A glutamine on one of the target's helices stood out in the modelled site, with side chains from both helices of the binder converging on it. The target was protein O-mannosyl-transferase TMTC2-like from Clupeocephala, and the binder was a 93-residue minibinder. All structures and binding effects here were predicted by a model, and experiments might show otherwise.

Target sequence: MAQKAAELDSSESDVLFSAAHMLRQASLNEAVERYYGKAADLRPDHPAALMNLGVILHLNGKLKEAESNYLRVLQLKPDLITQSNLHKLWNVMQKQGLRASGT

Starting binder sequence: SSPRERRLQRELAEDEIIEAAFGEQAAWEKREIERFGAAVRRLEASGGASPAALADAKRRHEEAELKHSEYKVLHNNHRASRKEVERQLREVS

Backbone model:
Amino acid sequence: MAQKAAELDSSESDVLFSAAHMLRQASLNEAVERYYGKAADLRPDHPAALMNLGVILHLNGKLKEAESNYLRVLQLKPDLITQSNLHKLWNVMQKQGLRASGT
Amino acid sequence: SSPRERRLQRELAEDEIIEAAFGEQAAWEKREIERFGAAVRRLEASGGASPAALADAKRRHEEAELKHSEYKVLHNNHRASRKEVERQLREVS
């Protein structure tokens, strides 16, 4: 009985540890989004600032805003990493019904 | 130290912190990829898994792969920025 109770406590502890990590991750990403937003405001045509903002917006689930930032980067310069990220974002948006197939 | 040197030192410190944080996040997502990839394989091999359980495991696996890729991009960008700032600091000293 003690062995089984310890195993159940360990499983519940792992769930709580994972939840705490996810909350810290979300808090970090929100703070970093604000930091990147300010950086992009100071340098509105700076591809690196826009790229970082696009990625963190995607991670924060702001898919339309992420798309806008990626498109702006590609407007300023060709960038294979940005093209790859945009295609991944479009696949996510399509699955969520935010983008029509084939566009 | 000069104003330019102080700015570069501040940028270096910021890059180091963010690089380490997103490195940790990428490593976490890599473990999640392994965890949910294994869950998908177990559920497919069982033959009796509910369609909802399999779909959920596949969704979580795909989400972890996307997050890993995104955190890796941010980590690499800040690593590259850190190296460039280090180079510029060597030039001013």

At the start, binder helix 1 lay along target residues including F17, H21, L28, V32 and Y35, while helix 2 covered target Y36, N52, V55, H58, L59 and K88. The glutamine they shared was target Q25. Each mutant was made from the best design so far, called the incumbent, and compared with it.

## Mutant 1: V73N

V73N, in binder helix 2, was predicted to leave binding about the same. The valine had packed against target I81, whereas the polar asparagine only grazed target N85. Elsewhere, gains such as a salt bridge from binder E70 to target K88 may have offset losses such as that glutamate's hydrogen bond to target H58. The starting design remained the incumbent.

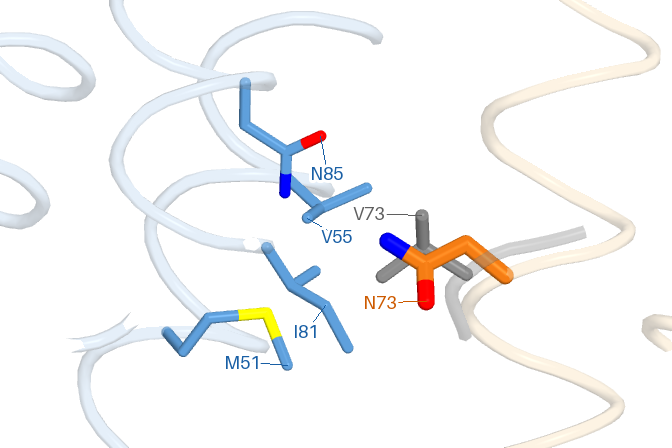
V73N near target M51, V55, I81 and N85, with the old side chain in gray, the new one in orange and target residues in blue. Each close-up shows one of several predicted models, with close polar atoms joined by dashes; the text follows the consensus of the predictions, so the two can differ.

## Mutant 2: K67W

The helix 2 substitution K67W was predicted to weaken binding greatly and was dropped. The lysine had only brushed target Q25 and L59, so lost contacts hardly explained the result. A bulky, rigid indole may not have fitted there, although the mutant could not be placed reliably enough to tell.

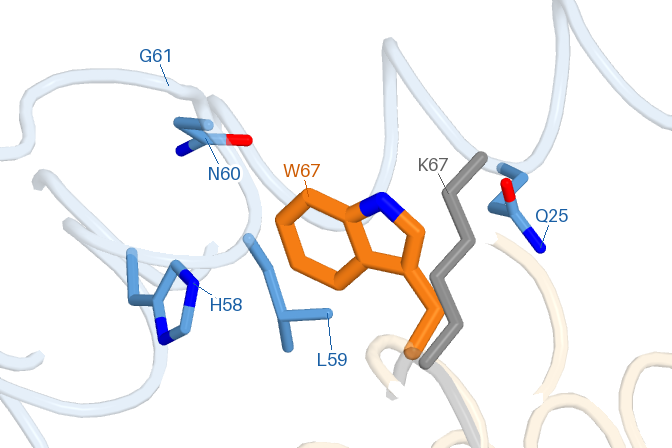
K67W laid onto the earlier design's pose, near target Q25, H58 and L59.

## Mutant 3: E70I and L74E

Together, E70I and L74E in helix 2 were predicted to weaken binding severely. Binder E70 had lain against target V55, H58 and L59, hydrogen bonding to the histidine, while binder L74 had nestled among target Y36, N52 and V55. No dependable pose emerged. Burying a carboxylate in the leucine's largely nonpolar surroundings was a plausible cost, but the substitutions were not separated. The incumbent stayed.

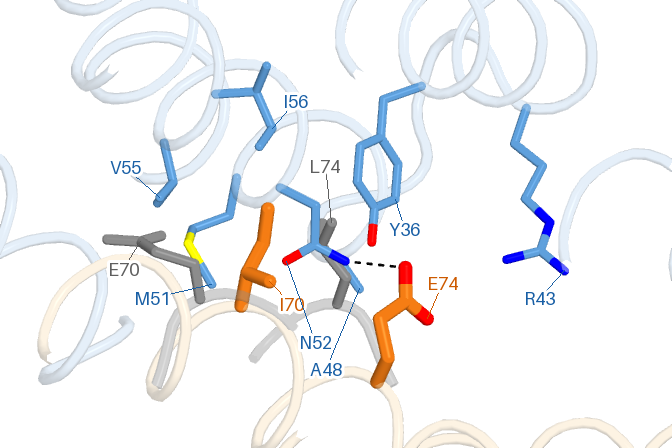
E70I and L74E, with target residues including Y36, N52, V55 and I56.

## Mutant 4: L66S and Y71F

Pairing L66S with Y71F, both in helix 2, weakened predicted binding by a wide margin. Binder L66 had rested on target K88, and binder Y71 had packed against target Q25, N29 and L59 with a hydrogen bond to N29. Serine offered less packing surface, and phenylalanine lacked the tyrosine hydroxyl. Either loss could have mattered, but the bound arrangement was uncertain. Neither substitution was kept.

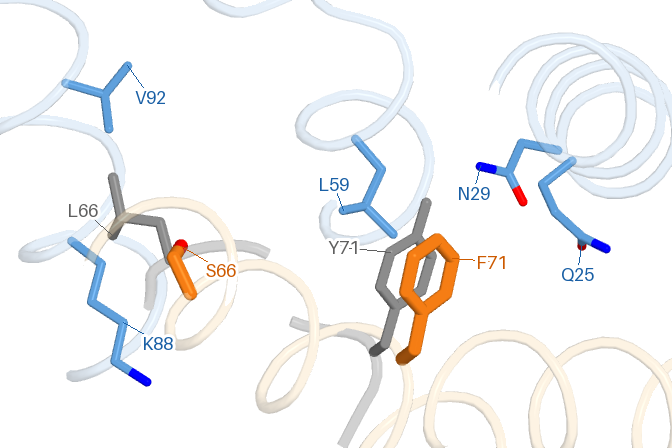
Y71F and L66S, with target Q25, N29, L59, K88 and V92.

## Mutant 5: E29I and E70R

E29I in helix 1, combined with E70R in helix 2, was predicted to weaken binding sharply. Isoleucine could not reproduce the hydrogen bond from binder E29 to target Q25. Arginine reversed the charge beside target V55, H58 and L59, and might have been repelled by nearby target K88. Without a trustworthy pose, both explanations remained conjecture, and the pair was discarded.

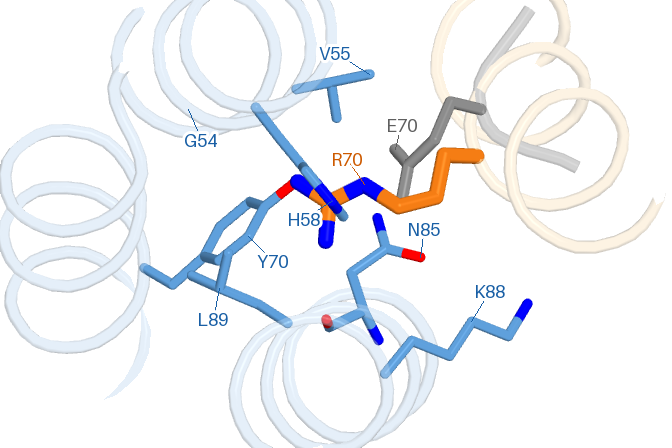
E70R laid onto the earlier design's pose, near target V55, H58, Y70 and K88.

## Mutant 6: Q25E and E70I

The binder substitutions Q25E in helix 1 and E70I in helix 2 were predicted to strengthen binding. Binder E25 kept the hydrogen bonds to target H21 and Q25, and its packing shifted from target Q25 to L28. Binder I70 gave up the hydrogen bond to target H58 but still lay against V55, H58 and L59, a patch that probably suited a hydrocarbon better than a charge. Binder K67 gained a hydrogen bond to target Q25, while binder E14, L66 and V73 lost packing.

Both substitutions entered the new incumbent, and neither could be credited alone. Since E70I was tolerated here, L74E became the likelier cause of the loss in mutant 3.

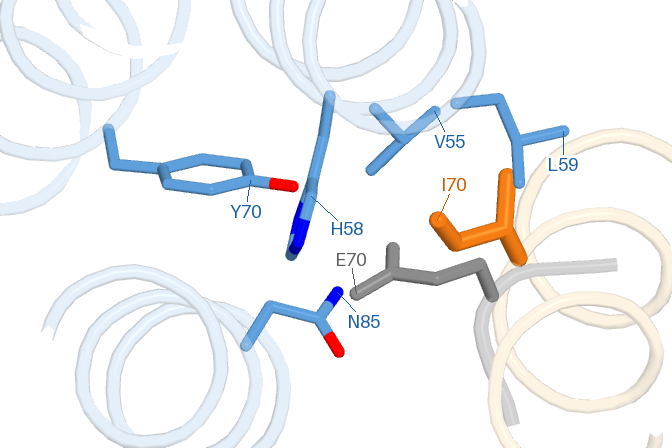
E70I beside target V55, H58, L59, Y70 and N85.

## Mutant 7: E14D and L74I

Predicted binding weakened with E14D in helix 1 and L74I in helix 2. The shorter aspartate still hydrogen bonded to target Y35 and also packed on it. The isoleucine retained target Y36 and V55 but no longer met N52, suggesting that branching close to the backbone fitted this spot less well. Neither was carried forward.

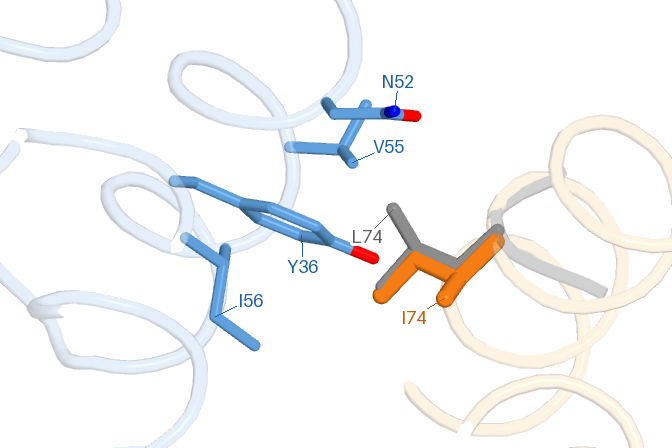
L74I among target Y36, N52, V55 and I56.

## Mutant 8: I18L and K72M

A mutant carrying I18L in helix 1 and K72M in helix 2 was predicted to strengthen binding and became the incumbent. Binder residue 18 packed on target Y35 before and after, and residue 72 had no lasting target contact in either form. Binder E14 regained packing on target Y35, while binder F22 lost target L28. These contacts did not clearly explain the gain, though leucine's greater preference for helices may have contributed.

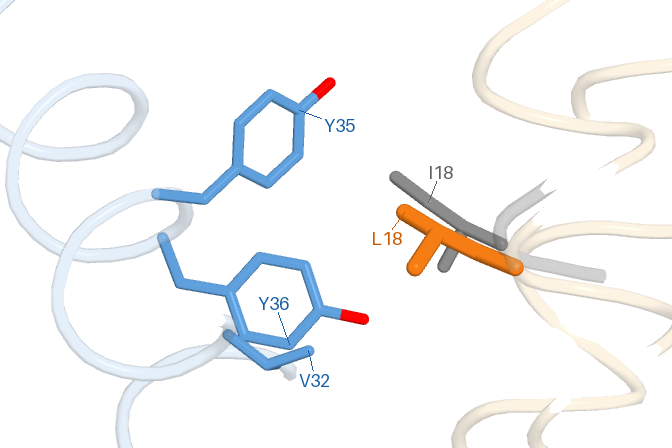
I18L beside target V32, Y35 and Y36.

## Mutant 9: S69W

S69W in helix 2 made no appreciable difference to predicted binding. The serine's hydrogen bond to target K88 gave way to tryptophan packing on target S84 and K88 and a hydrogen bond to target N85. There appeared to be room for a large ring but little reward for it, so the serine stayed.

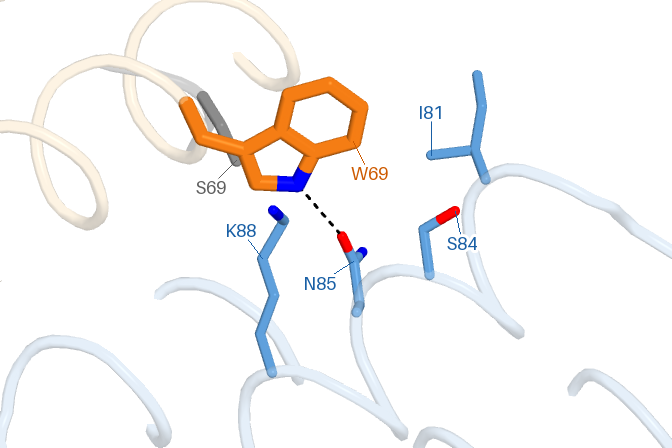
S69W beside target I81, S84, N85 and K88.

## Mutant 10: W28H and L66E

W28H in helix 1 with L66E in helix 2 was predicted to weaken binding greatly. The tryptophan had spanned target F17 and H21, but the smaller histidine reached only H21. Binder residue 66 exchanged packing on target H58 for a hydrogen bond to it. Both substitutions removed nonpolar surface, a plausible cause that could not be divided between them. The incumbent was retained.

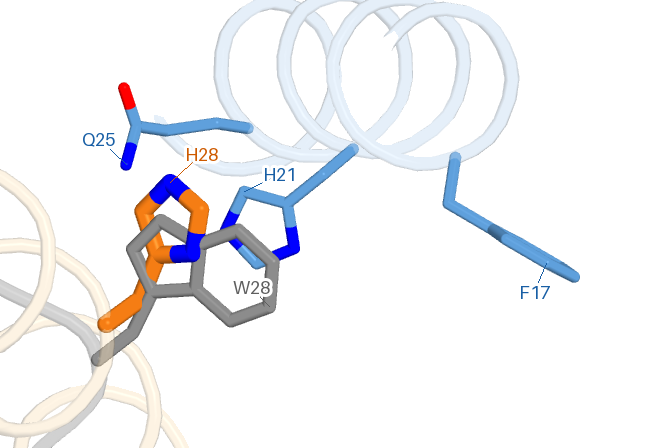
W28H beside target F17, H21 and Q25.

## Mutant 11: K67R

With K67R in helix 2, predicted binding was essentially unchanged. Arginine preserved the positive charge and the packing on target L59 but lacked the lysine's hydrogen bond to target Q25. A salt bridge appeared between binder E11 and target R43, perhaps compensating. The lysine was kept.

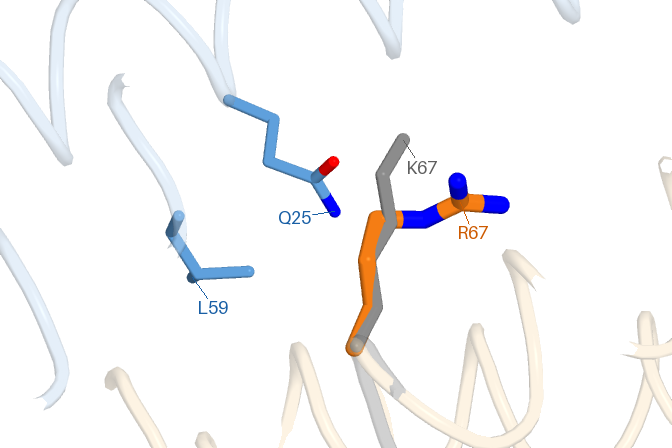
K67R beside target Q25 and L59.

## Mutant 12: I70L

On its own, I70L in helix 2 was predicted to strengthen binding, giving a new incumbent. Leucine met the same target residues as isoleucine, V55, H58 and L59, so its advantage probably lay in shape or helix preference. Elsewhere, binder F22 gained packing on target I56 and binder V73 on target I81, while binder L66 left target H58. The salt bridge from binder E11 to target R43 also formed, although it had brought no net gain in mutant 11.

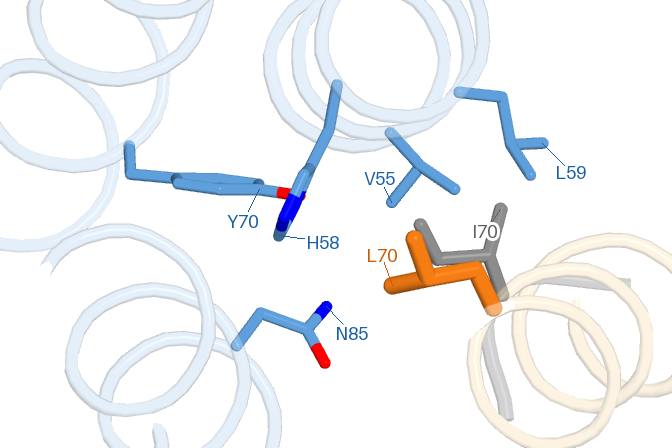
I70L beside target V55, H58, L59, Y70 and N85.

## Mutant 13: E14M and F22Y

The helix 1 pair E14M and F22Y left predicted binding about level. Methionine kept the packing on target Y35 without the glutamate's hydrogen bond. Tyrosine retained target V32, traded target I56 for L28 and hydrogen bonded to target N29, on which binder Y71 stopped packing. Binder R7 also ceased to sit near the like-charged target R43. Gains and losses may have cancelled, and neither substitution was adopted.

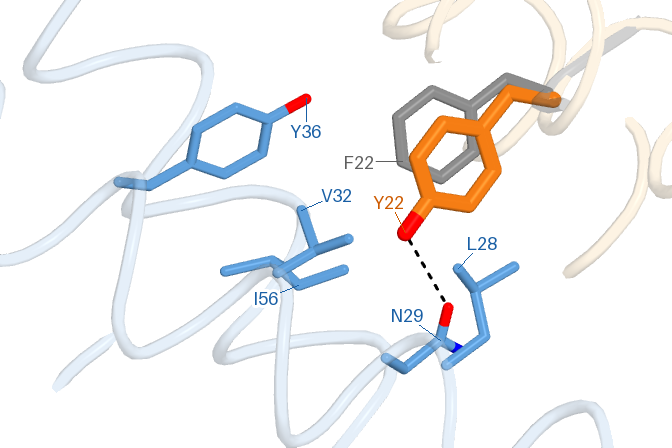
F22Y among target L28, N29, V32, Y36 and I56.

## Mutant 14: F22V and S69W

Combining F22V in helix 1 with S69W in helix 2 was predicted neither to strengthen nor to weaken binding noticeably. The small valine lost the phenylalanine's contacts with target V32 and I56. The tryptophan lay against target I81, S84 and K88 and hydrogen bonded to N85. Either binder F22 contributed little or the tryptophan made up for its loss. The incumbent stood.

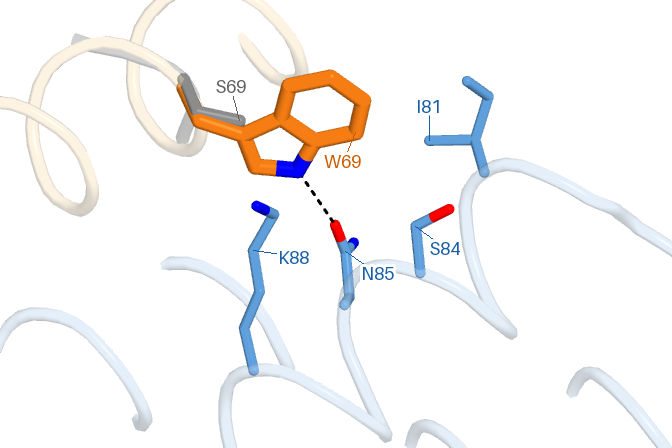
S69W with target I81, S84, N85 and K88.

## Mutant 15: E29Q and Y71L

E29Q in helix 1 and Y71L in helix 2 were together predicted to weaken binding, and were set aside. Binder Q29 did not keep the glutamate's hydrogen bond to target Q25. Binder L71 held on to target L59 but lost the tyrosine's packing and hydrogen bonds with target Q25 and N29. Binder K67 also let go of target Q25, and binder E11 of target R43. The thinner polar network around target Q25 was a likely cause.

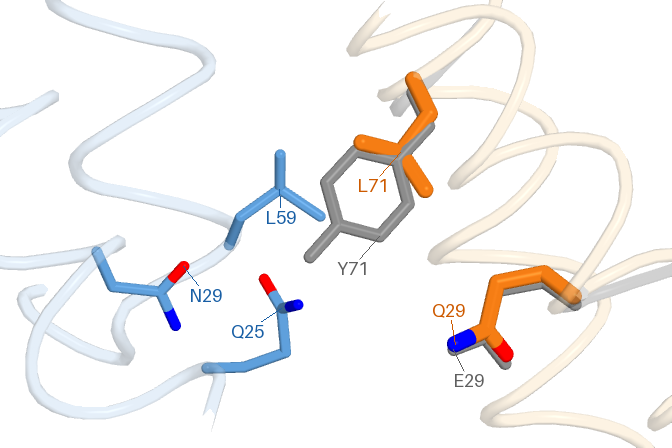
Y71L and E29Q, with target Q25, N29 and L59.

## Mutant 16: Y71F and L74F

For Y71F with L74F, both in helix 2, the prediction was a large weakening of binding. Binder F71 kept the ring's packing but lost the hydrogen bonds to target Q25 and N29. Binder F74 added target I56 and L59 to the leucine's contacts, while binder F22 lost target I56, possibly through crowding. Neither the wider packing nor a new salt bridge from binder E25 to target R24 rescued the pair, which was rejected.

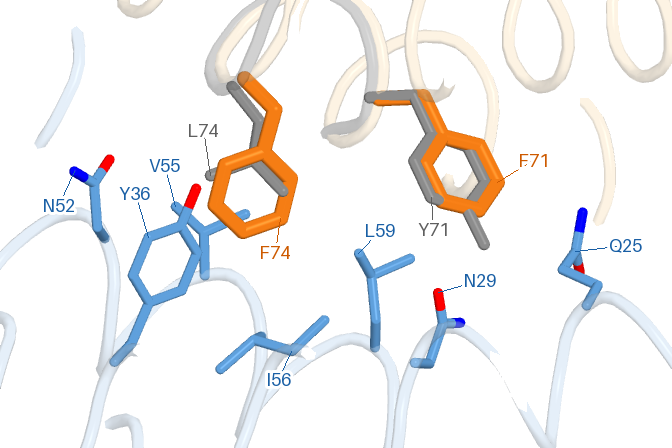
L74F and Y71F, with target Q25, N29, Y36, N52, V55, I56 and L59.

## The final design and what the target favored

Mutant 12 was the best design overall and was predicted to bind far more strongly than the start. It carried I18L, Q25E, E70L (by way of isoleucine) and K72M.

Final binder sequence: SSPRERRLQRELAEDEILEAAFGEEAAWEKREIERFGAAVRRLEASGGASPAALADAKRRHEEAELKHSLYMVLHNNHRASRKEVERQLREVS

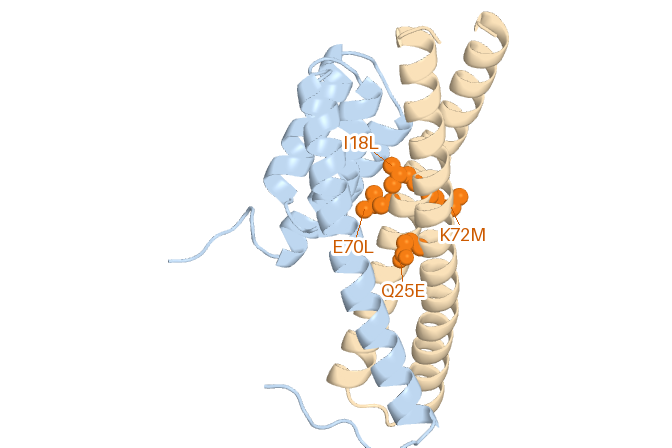
The whole final complex, with the target in pale blue, the binder in pale orange and side chains that differ from the start as orange spheres.

The predictions favored a nonpolar center on binder helix 2, with L70 against target V55, H58 and L59, and L74 against target Y36, N52 and V55. Beside it they favored hydrogen bonds to target Q25 from binder E25, E29, K67 and Y71, with the tyrosine also bonding to target N29. On helix 1, the favored design set a broad aromatic, W28, on target F17 and H21, and L18 on target Y35. Of these preferences, leucine over isoleucine at position 70 was isolated directly, while most rested on paired substitutions.

Binder positions 69 and 73 accepted the changes tried without predicted benefit, as did 14 and 22 in some combinations, and position 67 accepted arginine. The predictions argued against tryptophan at 67 and, less certainly, against a charge at 70, an acidic, beta-branched or aromatic residue at 74, loss of the hydroxyl at 71, loss of the carboxylate at 29, a smaller ring at 28 and a polar residue at 66.